# Tuning a nanobody against a ClpX-type ZB domain

The surface this nanobody covered combined a loop near the target's N-terminus, a short stretch of strand and neighboring helices. The target was a ClpX-type ZB domain-containing protein from Planctomycetota, possibly just one domain of it.

Target sequence: MRKPGCNEDNVQMTDVMCDFCMQEWTETRPMVEGHQGSCICGDCLAAAYRVLVMVESAVPETPSKCVLCLELRSEPSWHMPAQPGTLPSGKDAPHACRRCVRQSAAVLQKVTEFGWRKPTA

Starting nanobody: EVQLVESGGRLVRTGGSLRLSCAASGFTPSLRYVGWFRQAPGKEREVVAAINLGDGSTWHADSVKGRFTISRDNAKNTVYLQMNSLKPEDTAVYYCAARFLGTLYEERYHYWGQGTQVTVSS

Every structure here, and every gain, loss or tie in binding, was computed rather than measured. Residues are numbered sequentially along each chain, without an antibody numbering scheme.

At the start, the binder's CDR3 made most of the contacts, with G102 and L104 hydrogen-bonding backbone to backbone with target E33. Each design was built on the best one so far, the working design, and compared with it.

## Design 1: R32M and Y105L

Modeling suggested that, with R32M in CDR1 and Y105L in CDR3, the binder retained its affinity. Methionine gave up arginine's contact with target V111, while leucine lay against target G34 and H35 as tyrosine had. The pose shifted, but an aromatic ring at 105 seemed dispensable. Neither substitution was kept.

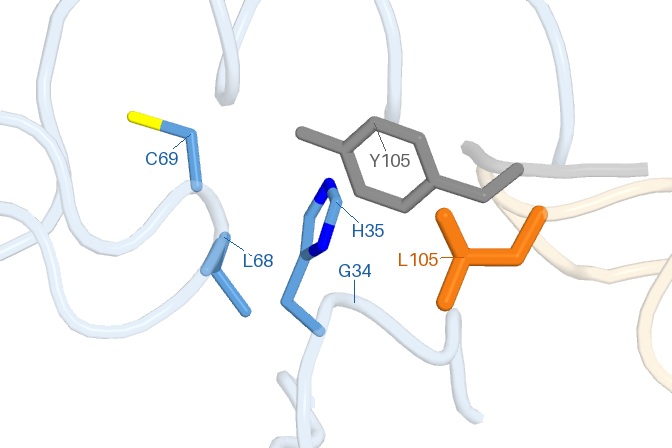
Y105L beside target G34, H35, L68 and C69, with the old side chain gray, the new one orange and target residues blue. Throughout, dashed lines are the polar contacts of just the one model drawn; some don't hold up in repeat predictions, and the text doesn't count them.

## Design 2: F100M and L104T

Once F100M and L104T were made in CDR3, predicted recognition of the target deteriorated. F100 had rested on target M13, and L104 against target V32, C100 and Q103. The variant could not be placed reliably. Short, polar threonine may have filled leucine's site poorly, though the substitutions were not tested separately. Both were dropped.

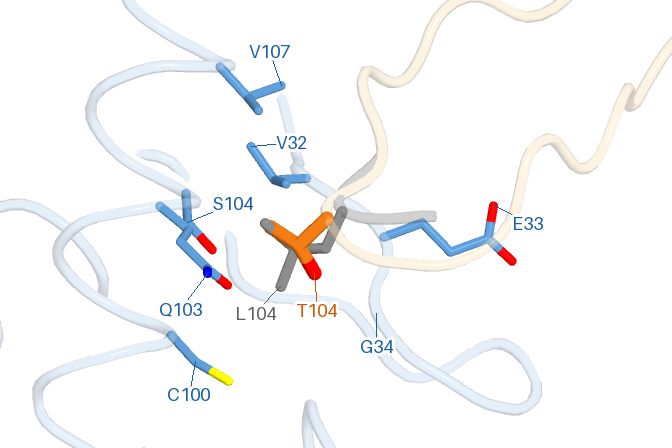
L104T among target V32, E33, C100 and Q103.

## Design 3: T28Y

With T28Y introduced in CDR1, the computed verdict for binding was no change. Neither residue held a lasting contact, so the larger ring probably had nothing to grip. Binder R32 picked up target E113 without evident benefit, and the working design stood.

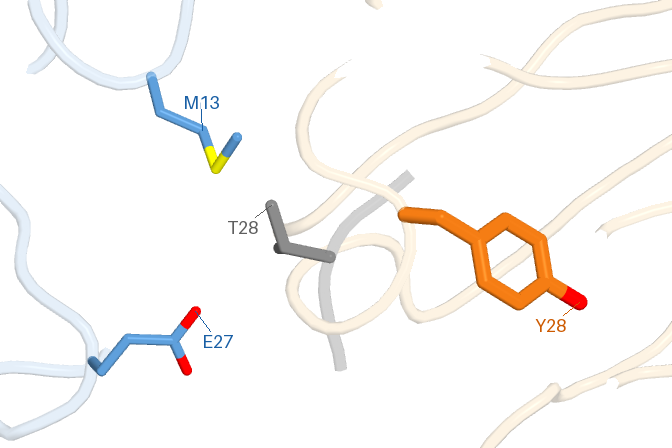
T28Y shown with target M13 and E27.

## Design 4: Y105H

For Y105H, the predicted binding outlook was neutral. Histidine stayed against target H35 and exchanged target G34 for C69. Like leucine, it apparently covered this patch about as well as tyrosine, which was retained.

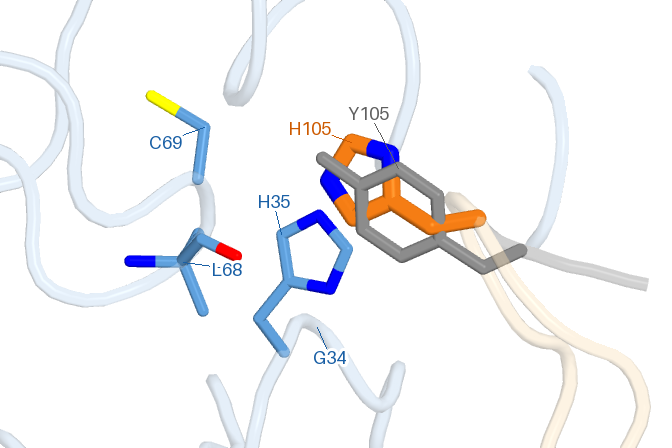
Y105H beside target G34, H35, L68 and C69.

## Design 5: Y105W and R108M

Modeling suggested that, upon Y105W and R108M in CDR3, the binder lost affinity. Y105 had leaned on target G34 and H35, while R108 only grazed target E33, Q36 and G37. No dependable pose emerged to show whether the bulkier ring or the lost charge mattered, and the pair was discarded.

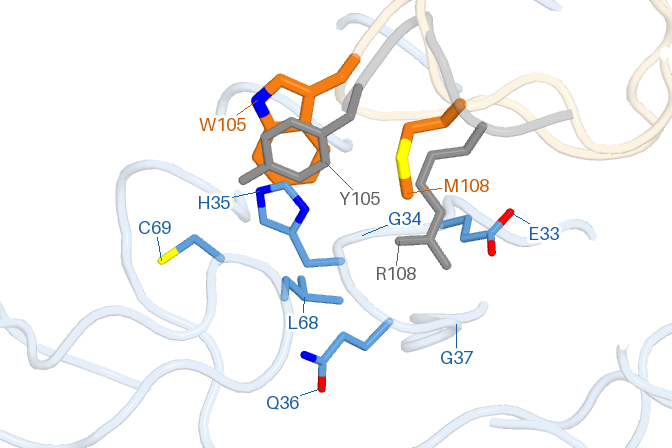
Y105W and R108M with target E33 through G37, L68 and C69.

## Design 6: T28V and P29N

After T28V and P29N in CDR1, recognition was expected to continue essentially unaltered. Position 28 still had no stable partner. Proline had brushed target E27 and E113, and asparagine brushed only E113. These positions looked peripheral, and neither change was carried forward.

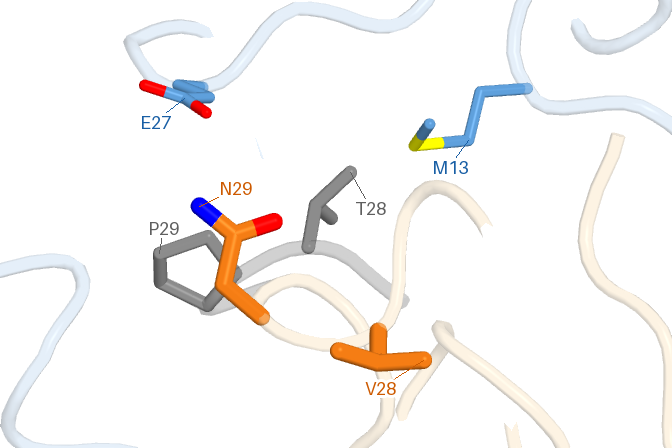
T28V and P29N shown with target M13 and E27.

## Design 7: Y111L

When Y111L was introduced at the end of CDR3, the predicted verdict was a large improvement. Leucine preserved the packing against target Q12 but lost tyrosine's hydrogen bond to the target M13 backbone. Meanwhile, binder W112 gained a backbone hydrogen bond to target N10, and binder L104 reached target L68.

The smaller side chain plausibly let this stretch of binder settle along the target's N-terminal loop, outweighing the lost bond. This became the working design.

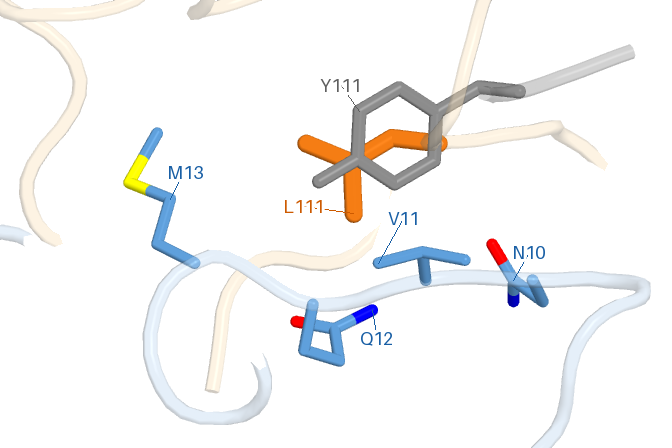
Y111L beside target N10, V11, Q12 and M13.

## Design 8: Y105N and H110Y

The modeled outlook for Y105N with H110Y, both in CDR3, was negative. Y105 had covered target G34, H35 and C69, whereas asparagine hardly reached H35. Tyrosine at 110 maintained histidine's contacts with target V11 and its hydrogen bond to target E33, adding packing on E33. Lost packing at 105 therefore seemed the likelier cause, although it was not isolated. Neither was kept.

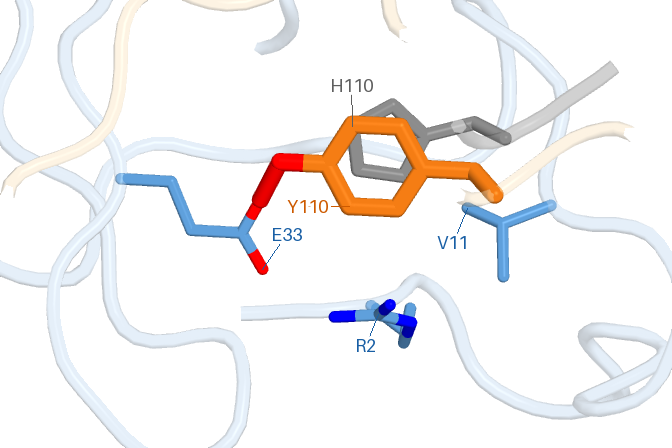
H110Y with target R2, V11 and E33.

## Design 9: Y105R and R108N

Modeling suggested that Y105R with R108N cost the binder much of its affinity. Y105 had sat against target G34, H35 and C69, and R108 near the like-charged target R2. Any relief of that repulsion apparently fell short, but without a trustworthy pose the contacts could not explain the loss. The working design stood.

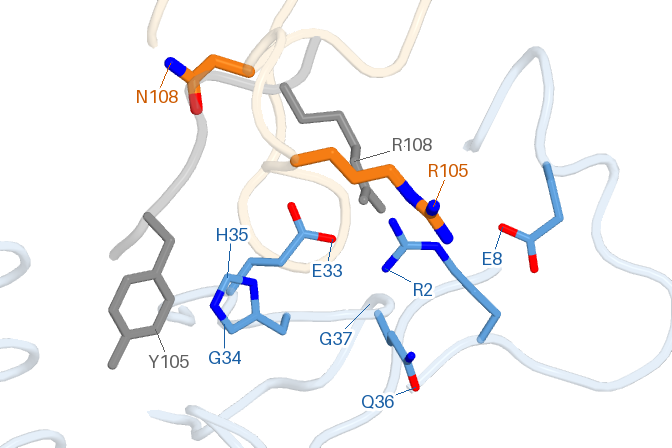
Y105R and R108N laid onto the earlier design's pose, with target R2, E8 and E33 through G37.

## Design 10: Y105R and L111Y

With Y105R and L111Y made together, predicted recognition deteriorated sharply. Arginine held target G34 and H35 but not C69. Tyrosine regained its bond to the target M13 backbone, and both it and binder F27 packed against M13. However, binder V2, H110 and W112 lost their backbone hydrogen bonds to target Q12, V11 and N10, respectively. That fitted the idea of tyrosine disturbing the fit along the loop, though arginine could have contributed. Both were rejected.

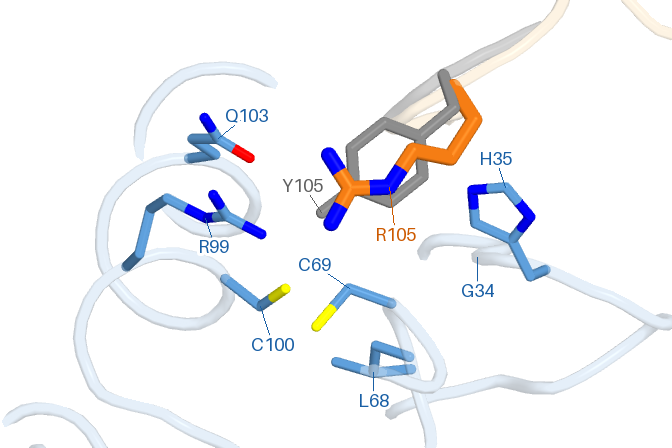
Y105R with target G34, H35, L68, C69 and nearby helix residues.

## Design 11: T103G

For T103G in CDR3, the computed verdict was no real change. Threonine and glycine both only skimmed target V32, E33 and V107. Binder P29 gained target M13, and binder R99 formed a salt bridge with target E33, while binder S30, L31 and R32 lost target W25, M13 and F114, respectively. These shifts may have canceled out, and threonine stayed.

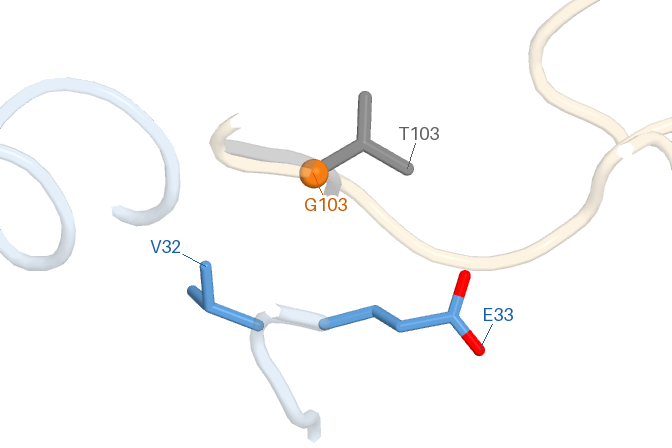
T103G beside target V32 and E33.

## Design 12: F100I and L111Y

The predicted outlook for F100I with L111Y was negative. Phenylalanine had spanned target Q12, M13, V16 and W25, of which isoleucine kept M13 and W25. Tyrosine at 111 engaged target M13 in place of Q12. Binder L101 also gained M13, but binder E1 and V2 let go of Q12, and binder S30 of W25. Given design 7, tyrosine was the stronger suspect. The pair was dropped.

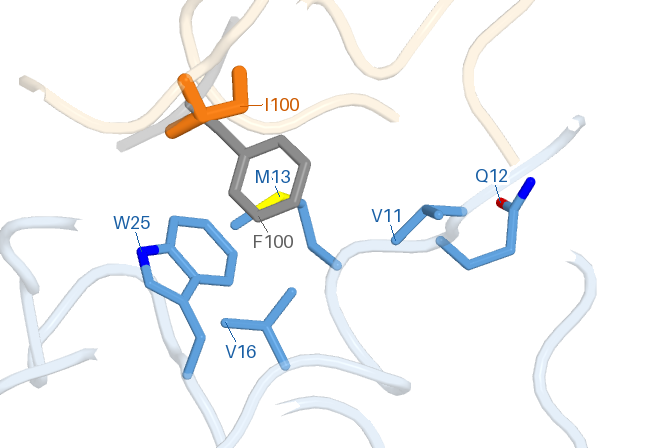
F100I among target V11, Q12, M13, V16 and W25.

## Design 13: Y33E and F100I

Modeling suggested that, upon Y33E in CDR1 and F100I, the binder gained affinity. Binder Y33 had made only glancing contact with target V111, and glutamate found no steady partner. Isoleucine, now accompanied by L111, packed against target V11, Q12 and M13, leaving V16 and W25.

Binder L101 gained target M13, and binder E107 packed and hydrogen-bonded with target H35, while CDR1 lost contacts with target W25, M13 and F114. The compact, branched isoleucine may have helped reseat CDR3, but neither substitution could be credited alone. Both entered the working design.

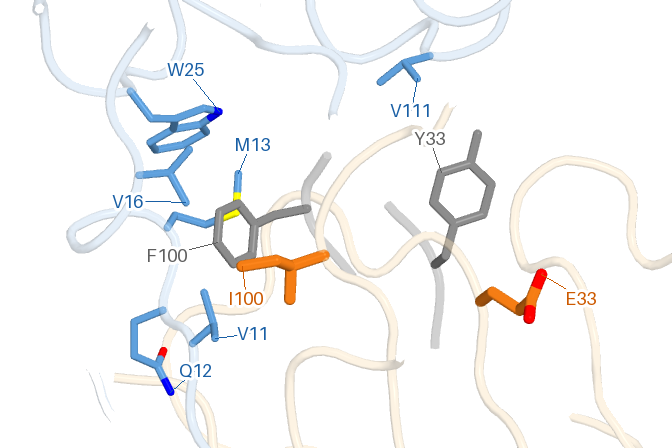
F100I and Y33E with target V11, Q12, M13, V16, W25 and V111.

## Design 14: L111Y

When L111Y was made alone, predicted recognition deteriorated severely. Leucine had rested on target N10, whereas tyrosine lay on target V11 and Q12 and bonded to the V11 backbone. Binder I100 lost target V11, Q12 and M13 and moved to W25. The ring seemed to compete with I100 for the loop, so its extra hydrogen bond was a poor trade. Leucine stayed.

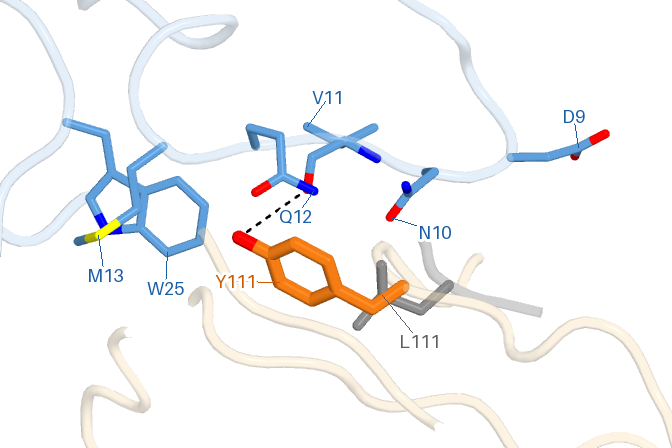
L111Y with target D9 through M13 and W25.

## Design 15: G102I and E107D

With G102I and E107D introduced in CDR3, the computed verdict was improvement. Isoleucine preserved glycine's backbone bond to target E33 and added packing against target V107, V111 and F114. Aspartate kept glutamate's contacts with target H35 but lost its bond to the target Q36 backbone. Binder T103 gained target E33, while binder R32 lost target V111 and binder L104 lost target G34 and S104.

Covering a hydrophobic patch beyond glycine's reach was the likeliest explanation, although the substitutions were never separated. Both were kept.

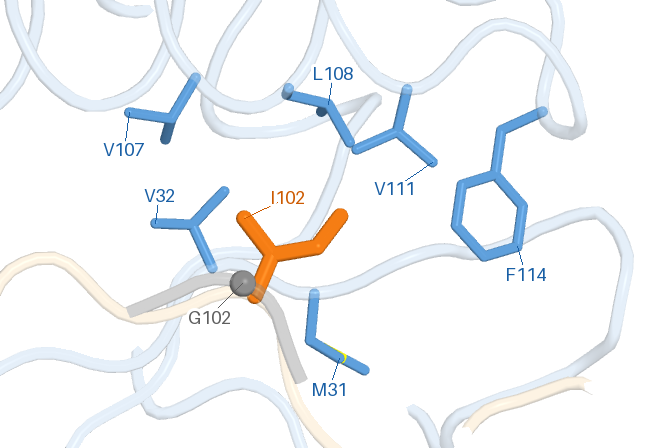
G102I among target M31, V32, V107, L108, V111 and F114.

## What this target wants from a binder

Design 15 was the best overall, carrying Y33E, F100I, G102I, E107D and Y111L. It had a confidently modeled interface and was predicted to bind far better than the starting nanobody.

Final sequence: EVQLVESGGRLVRTGGSLRLSCAASGFTPSLREVGWFRQAPGKEREVVAAINLGDGSTWHADSVKGRFTISRDNAKNTVYLQMNSLKPEDTAVYYCAARILITLYEDRYHLWGQGTQVTVSS

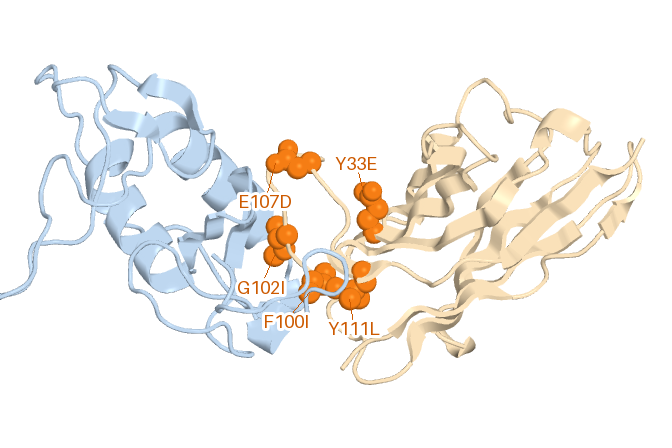
The final complex, with the target pale blue, the binder pale orange and side chains that differ from the start as orange spheres.

The predictions favored a binder anchored by backbone pairing: positions 102 and 104 with target E33, and H110 and W112 with target D9 through V11. Around this they favored aliphatic side chains, with I100 and L101 on target M13, I102 on target V107, V111 and F114, and L104 on target V32, C100 and Q103. Polar D107 and H110 supplied hydrogen bonds to target H35 and E33, respectively.

The clearest predicted preference was for leucine over tyrosine at binder position 111. Position 105 accepted tyrosine, histidine or leucine, while tryptophan, asparagine and arginine appeared only in losing pairs, as did F100M and L104T. Changes at binder positions 28 and 29 offered little. Above all, the models argued against gaining a side-chain hydrogen bond at the cost of the fit along the target's N-terminal loop.